The starting design is an 84-residue minibinder that lays two helices and the loop between them across strands, loops and a helix of its target, a GHMP kinase C-terminal domain-containing protein from unclassified Candidatus Rokubacteria. All structures and binding outcomes here are computed predictions, and none comes from an experiment.

Target sequence: MAVPPETDVKALKRRVAPRLLAIDGVTGLGTPGGVLVVYLENDSAVLRREVDAALRAEGVPETHVVVTGEFKAQ

Starting binder: SERSLERQAERVALTMVKTHQAREKRPIELAAHAEKFLFLVERLSPEGKRRVLSAVREMLEIYGRDDPEIRRQLEDLIEIIRAA

Structure prediction before any mutation:
Amino acid sequence: MAVPPETDVKALKRRVAPRLLAIDGVTGLGTPGGVLVVYLENDSAVLRREVDAALRAEGVPETHVVVTGEFKAQ
Amino acid sequence: SERSLERQAERVALTMVKTHQAREKRPIELAAHAEKFLFLVERLSPEGKRRVLSAVREMLEIYGRDDPEIRRQLEDLIEIIRAA
């Protein structure tokens, strides 16, 4: 099924937040520059696949979302 | 489990501190972390909230004394706990 058009990225974030924020290792969701960004605790292929599966379950195409593990331990 | 939610909340708070220390901080990213923090804290018992509050206050003592941005961020998290 095609994902409904989301012309308001904040509405998209609101819709997917309950599923994504429940994932251990997701540290946040944001909309910088009108793009949905999923922030991860670390750069983990397993965690990225879990997030991708959750986005697919919500019907969100990968082209609308950036998944990043930008946060580094100091 | 409740302890898992507490540990996640503590890790989100620490992630915000570490992001600032690495100078990768952006305002939008801070709001994104605060939203996750609220999500976790809302699901805690009053006892769980009290334990997370204690941990965030300790972070404030360690990281916030000489850095007003970190102090402000952690104070915002404390307010989130109190309002949840």

The binder's first helix meets the target's acidic Asp24 and Glu41, while its second runs from target Tyr39 across to Leu21 and Ala22. Mutations are always in the binder, and each mutant is compared with the current lead, initially this design.

## Phe39Lys

Phe39 rests against target Leu21 and Ala22. What happens with lysine there? Computed binding drops sharply, and no reliable bound arrangement emerges. A charged tip probably suits this nonpolar patch poorly.

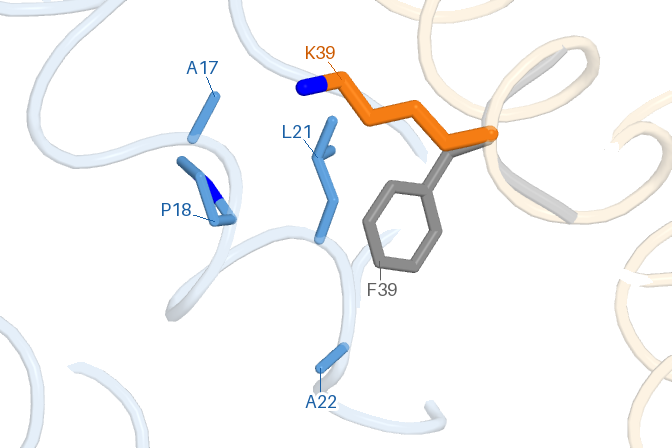
Phe39Lys overlaid on the lead's pose, with the old side chain gray, the new one orange, and target Ala17, Pro18, Leu21 and Ala22 blue. The close-ups each come from a single predicted structure, whose polar contacts are dashed; some don't hold up in repeat predictions, and the text doesn't count them.

## Lys36Leu

Lys36 hydrogen-bonds to the backbone of target Leu21, Ile23 and Val26. How does leucine compare? It ranks far worse, with no dependable placement. Leucine has no ammonium group to offer backbone carbonyls, which likely explains the loss.

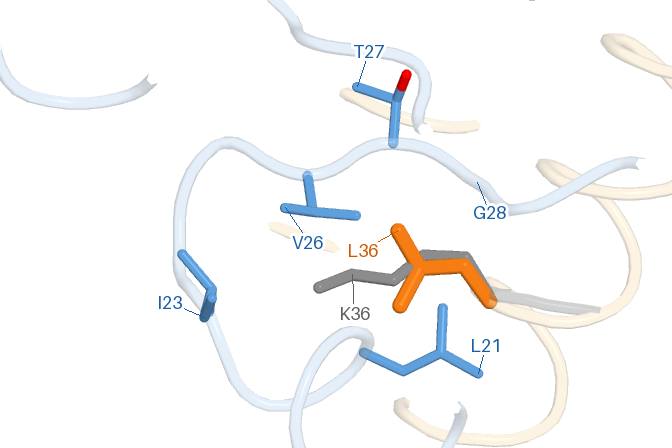
Lys36Leu on the lead's pose, near target Leu21, Ile23 and Val26.

## Phe39Arg

What if arginine takes Phe39's place against target Leu21 and Ala22? Predicted affinity is much lower, and the complex is uncertain. Arginine's end is flat like a ring, but its charge is presumably costly to bury.

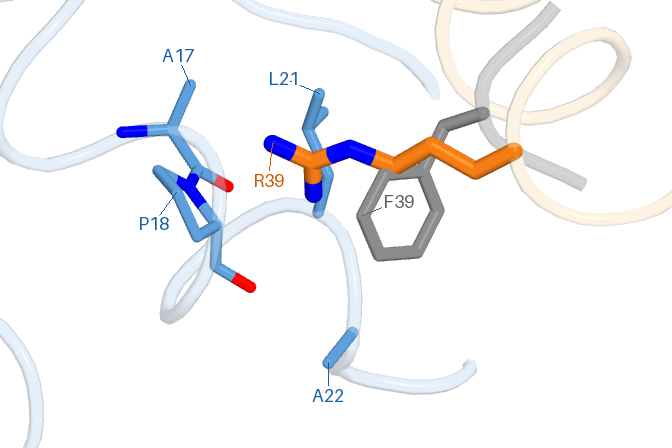
Phe39Arg on the lead's pose, beside target Leu21 and Ala22.

## His33Tyr + Phe39Glu

His33 hydrogen-bonds to the backbone of target Thr27 and touches target Tyr39, while Phe39 covers the nonpolar patch. What do a larger ring and an acid do? Computed binding falls steeply, leaving no clear pose. Charge at position 39 may be enough to explain this, so the tyrosine cannot be judged.

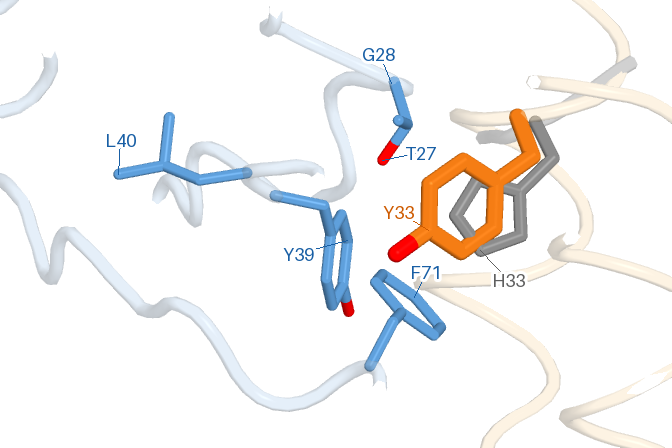
His33Tyr on the lead's pose, near target Thr27 and Tyr39.

## Glu24Pro + His33Phe + Phe39Glu

Binder Glu24 has no lasting target contact. Suppose it becomes proline, while His33, by target Thr27, becomes phenylalanine and Phe39 again becomes glutamate? This mutant ranks far worse and cannot be placed reliably. The acid facing target Leu21 is again a suspect.

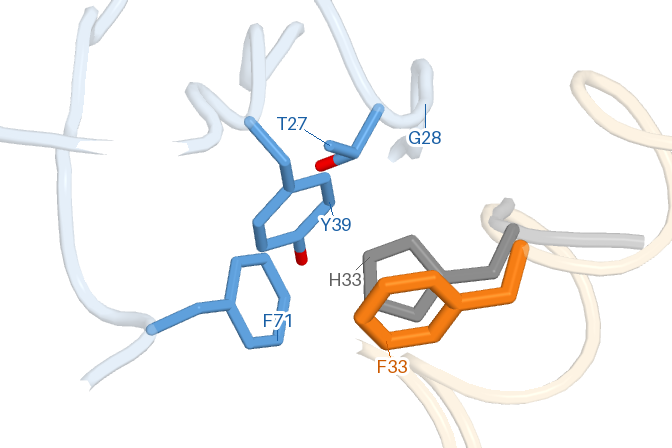
His33Phe on the lead's pose, near target Thr27, Tyr39 and Phe71.

## Lys18Gln + Ala32Glu + Phe39Gly

Binder Lys18 has no regular partner, Ala32 lies against target Gly28, Leu29 and Tyr39, and Phe39 covers target Leu21. How does changing all three play out? Predicted affinity is far lower, with no settled complex. Glycine removes the ring and glutamate may crowd the target strand, but their effects cannot be separated.

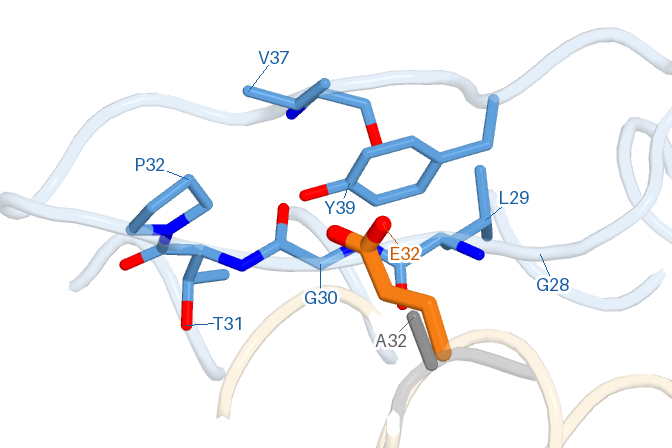
Ala32Glu on the lead's pose, by target Gly28, Leu29 and Tyr39.

## Thr19Ile

Thr19, in the binder's first helix, makes no persistent contact with the target. Does isoleucine there matter? Computed binding rises greatly, and this mutant becomes the current lead. Ile19 has no steady partner either, so contacts do not explain the gain. It may stabilize the helix.

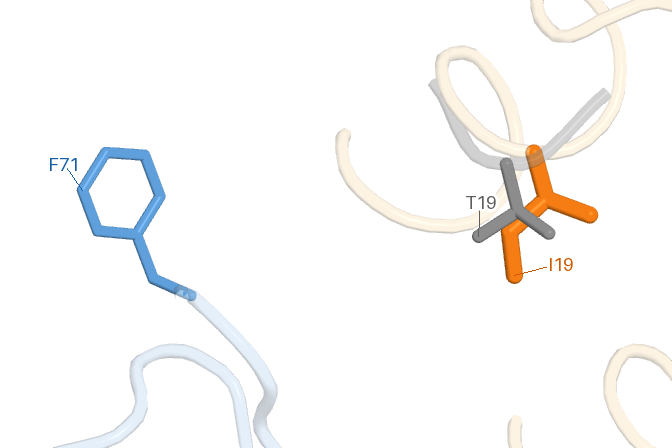
Thr19Ile, shown with target Phe71.

## Arg11Glu + Glu35Arg

Arg11 forms salt bridges with target Asp24 and Glu41, as Glu35 does with target Lys13. What follows from reversing both binder charges? The mutant ranks far worse, and its placement is uncertain. Each new side chain would face its own charge, so repulsion is the likely cause.

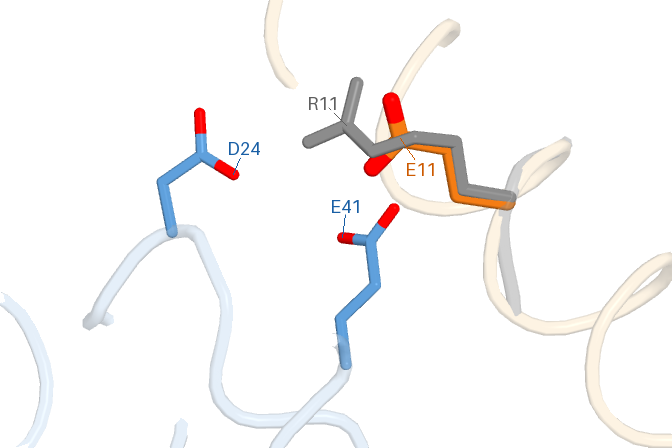
Arg11Glu on the lead's pose, opposite target Asp24 and Glu41.

## Thr15Leu + Ala22Asn + Glu29Pro

Binder Thr15 and Ala22 lack steady contacts, and Glu29 in the loop leans on target Tyr39. Where do leucine, asparagine and proline take the design? Predicted affinity is much lower, with no trustworthy pose. The old contacts offer little explanation.

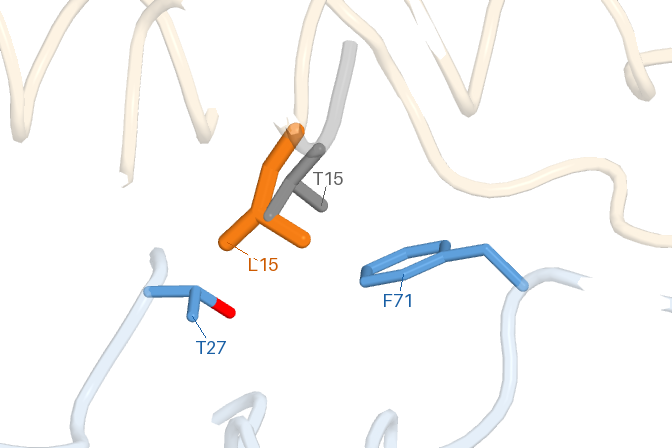
Thr15Leu, shown with target Thr27 and Phe71.

## Glu29Pro + Ala32Pro

Glu29 and Ala32 both touch target Tyr39, and Ala32 also meets target Gly28 and Leu29. What about proline at both? The pair ranks better and joins Ile19 in the current lead. Both prolines keep those contacts, Pro32 adds target Gly30, and binder Ile28 shifts from the target's Pro32 to its Tyr39. Proline may stiffen the loop and the start of the second helix while fitting against the glycine-rich strand, though neither mutation is tested alone.

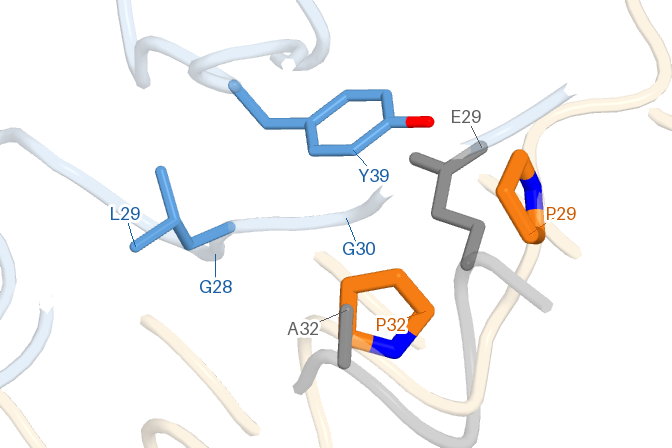
Glu29Pro + Ala32Pro, with target Gly28, Leu29, Gly30 and Tyr39.

## Gln8Lys + Phe39Tyr

Gln8 touches target Asp24, and Phe39 sits on target Leu21 and Ala22. What comes of adding a positive charge to one and a hydroxyl to the other? Computed binding goes down sharply, and no pose is convincing. The hydroxyl may be awkward on a nonpolar surface, but the lysine could also be responsible.

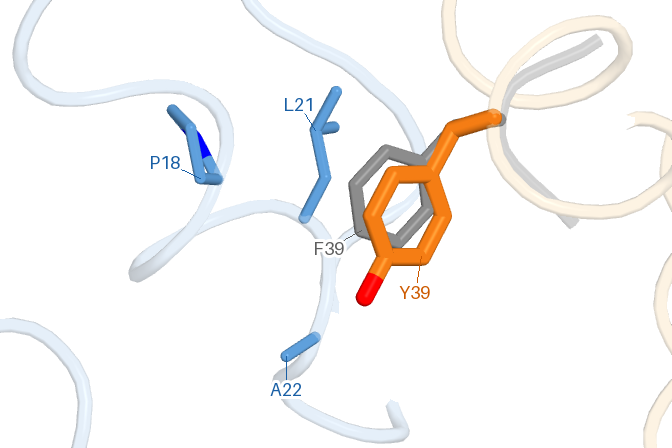
Phe39Tyr, with target Pro18, Leu21 and Ala22.

## Ser4Glu + Gln8Glu + Lys36Glu

Ser4 grazes target Asp24, Gln8 rests on it, and Lys36 bonds to the target backbone. How do three glutamates fare? They rank far worse, with no defined complex. Acids probably repel target Asp24, and glutamate cannot donate lysine's hydrogen bonds.

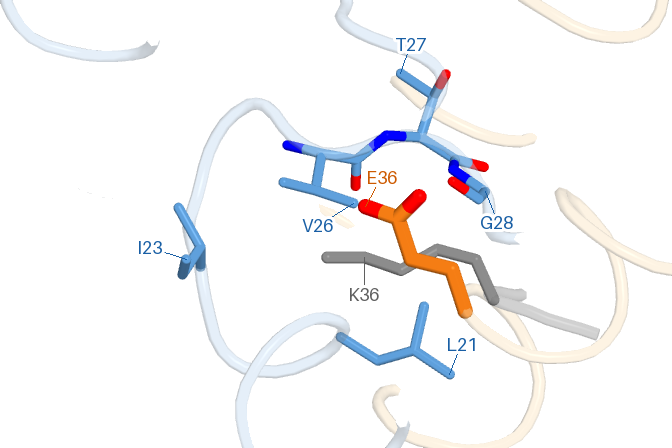
Lys36Glu on the lead's pose, near target Leu21, Ile23 and Val26.

## Gln8Asn + Pro29Ser

Gln8 contacts target Asp24, and Pro29 contacts target Tyr39. What do a shorter amide and a serine change? Predicted affinity is far lower. Asn8 gains hydrogen bonds to target Asp24 and Phe39 reaches target Pro18, but binder positions 28 and 29 both let go of target Tyr39. The lost loop packing plausibly outweighs the new contacts.

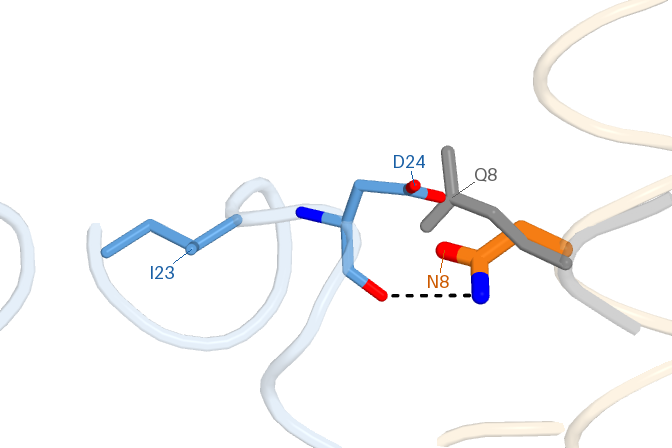
Gln8Asn, with target Ile23 and Asp24.

## Arg11Lys + Phe39Arg

Arg11 pairs with target Asp24 and Glu41, while Phe39 covers target Leu21 and Ala22. What if they become lysine and arginine? Computed binding falls a long way, and the docking is uncertain. Phe39Arg was already damaging alone, so little can be inferred about Lys11.

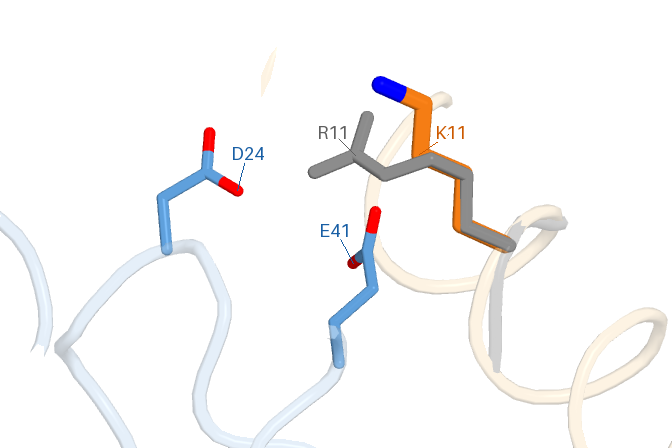
Arg11Lys on the lead's pose, opposite target Asp24 and Glu41.

## Thr15Leu + Ala22Asn + Phe39Trp

In the current lead, Thr15 just brushes target Thr27 and Thr68, binder Ala22 has no steady partner, and Phe39 lies on the nonpolar patch. What do three larger side chains bring? Predicted affinity is higher, making this the current lead. Leu15 settles against target Thr27, Thr68 and Phe71, Asn22 also meets that Phe71, and Trp39 still covers target Leu21 and Ala22.

Broader packing probably helps, but no single mutation can take the credit. Leu15, Asn22 and Pro29 ranked far worse together before Pro32 and Trp39 were present, which suggests that their effect depends on their surroundings.

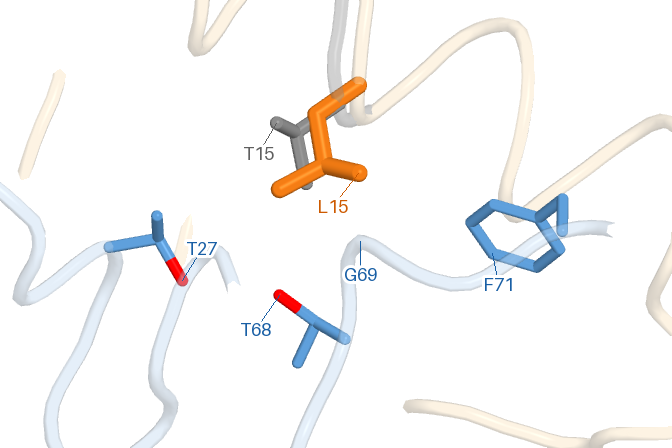
Thr15Leu, with target Thr27, Thr68, Gly69 and Phe71.

## Gln8Arg + Pro32Leu

Gln8 touches target Asp24, and binder Pro32 fits against target Gly28, Leu29, Gly30 and Tyr39. How do arginine and leucine compare? The mutant ranks far worse and finds no reliable seat. Leucine may be too bulky so close to the strand, although the arginine could contribute.

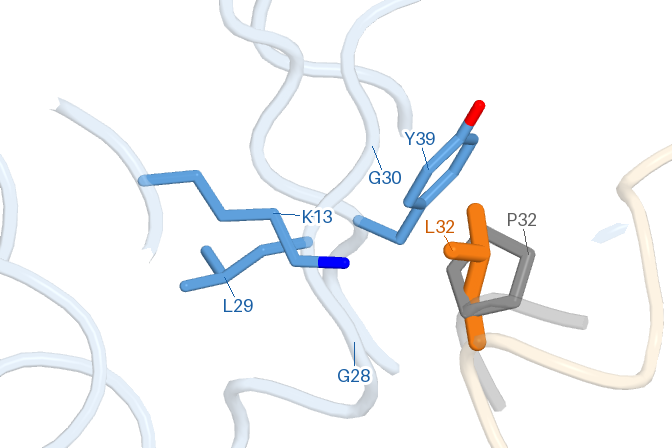
Pro32Leu, with target Gly28, Leu29, Gly30 and Tyr39.

## Ser4Lys + Lys36Trp

Ser4 skims target Asp24, while Lys36 bonds to the backbone of target Leu21, Ile23 and Val26. What results from lysine at the first site and tryptophan at the second? Computed binding drops heavily, with no credible pose. A bulky indole probably cannot reproduce Lys36's hydrogen bonds.

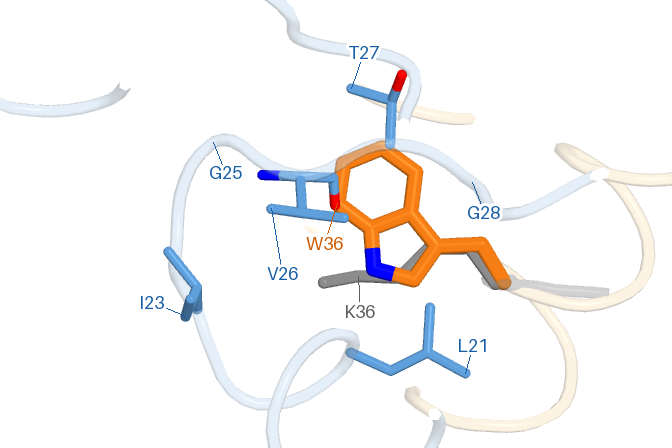
Lys36Trp on the lead's pose, near target Leu21, Ile23 and Val26.

## The best design and what the target favors

The best design carries Thr15Leu + Thr19Ile + Ala22Asn + Glu29Pro + Ala32Pro + Phe39Trp. It ranks far better than the start, and its interface is predicted with confidence.

Final binder: SERSLERQAERVALLMVKIHQNREKRPIPLAPHAEKFLWLVERLSPEGKRRVLSAVREMLEIYGRDDPEIRRQLEDLIEIIRAA

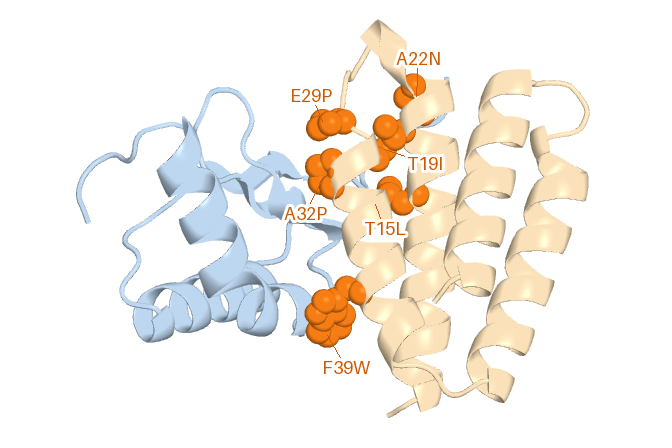
The final complex, with the target pale blue, the binder pale orange and side chains that differ from the start as orange spheres.

On the binder's second helix, the predictions favor a nonpolar aromatic, phenylalanine or tryptophan, at position 39 over target Leu21 and Ala22, and lysine at 36 to bond with the target backbone. Position 32 suits a compact residue against the glycine-rich strand. The preferred arrangement has proline there and at 29, with Ile28 and His33 joining them around target Tyr39.

On the first helix, the favored design gathers Leu15, Lys18, Ile19 and Asn22 around target Phe71, though only Ile19 shows a benefit in isolation. It also keeps Gln8 by target Asp24 and preserves complementary charges: Arg11 with target Asp24 and Glu41, and, on the second helix, Glu35 with target Lys13.

The predictions argue most directly against putting charge at position 39 or replacing Lys36. Combined mutants also caution against reversing the salt bridges, placing long side chains at 32, or loosening the loop's hold on target Tyr39.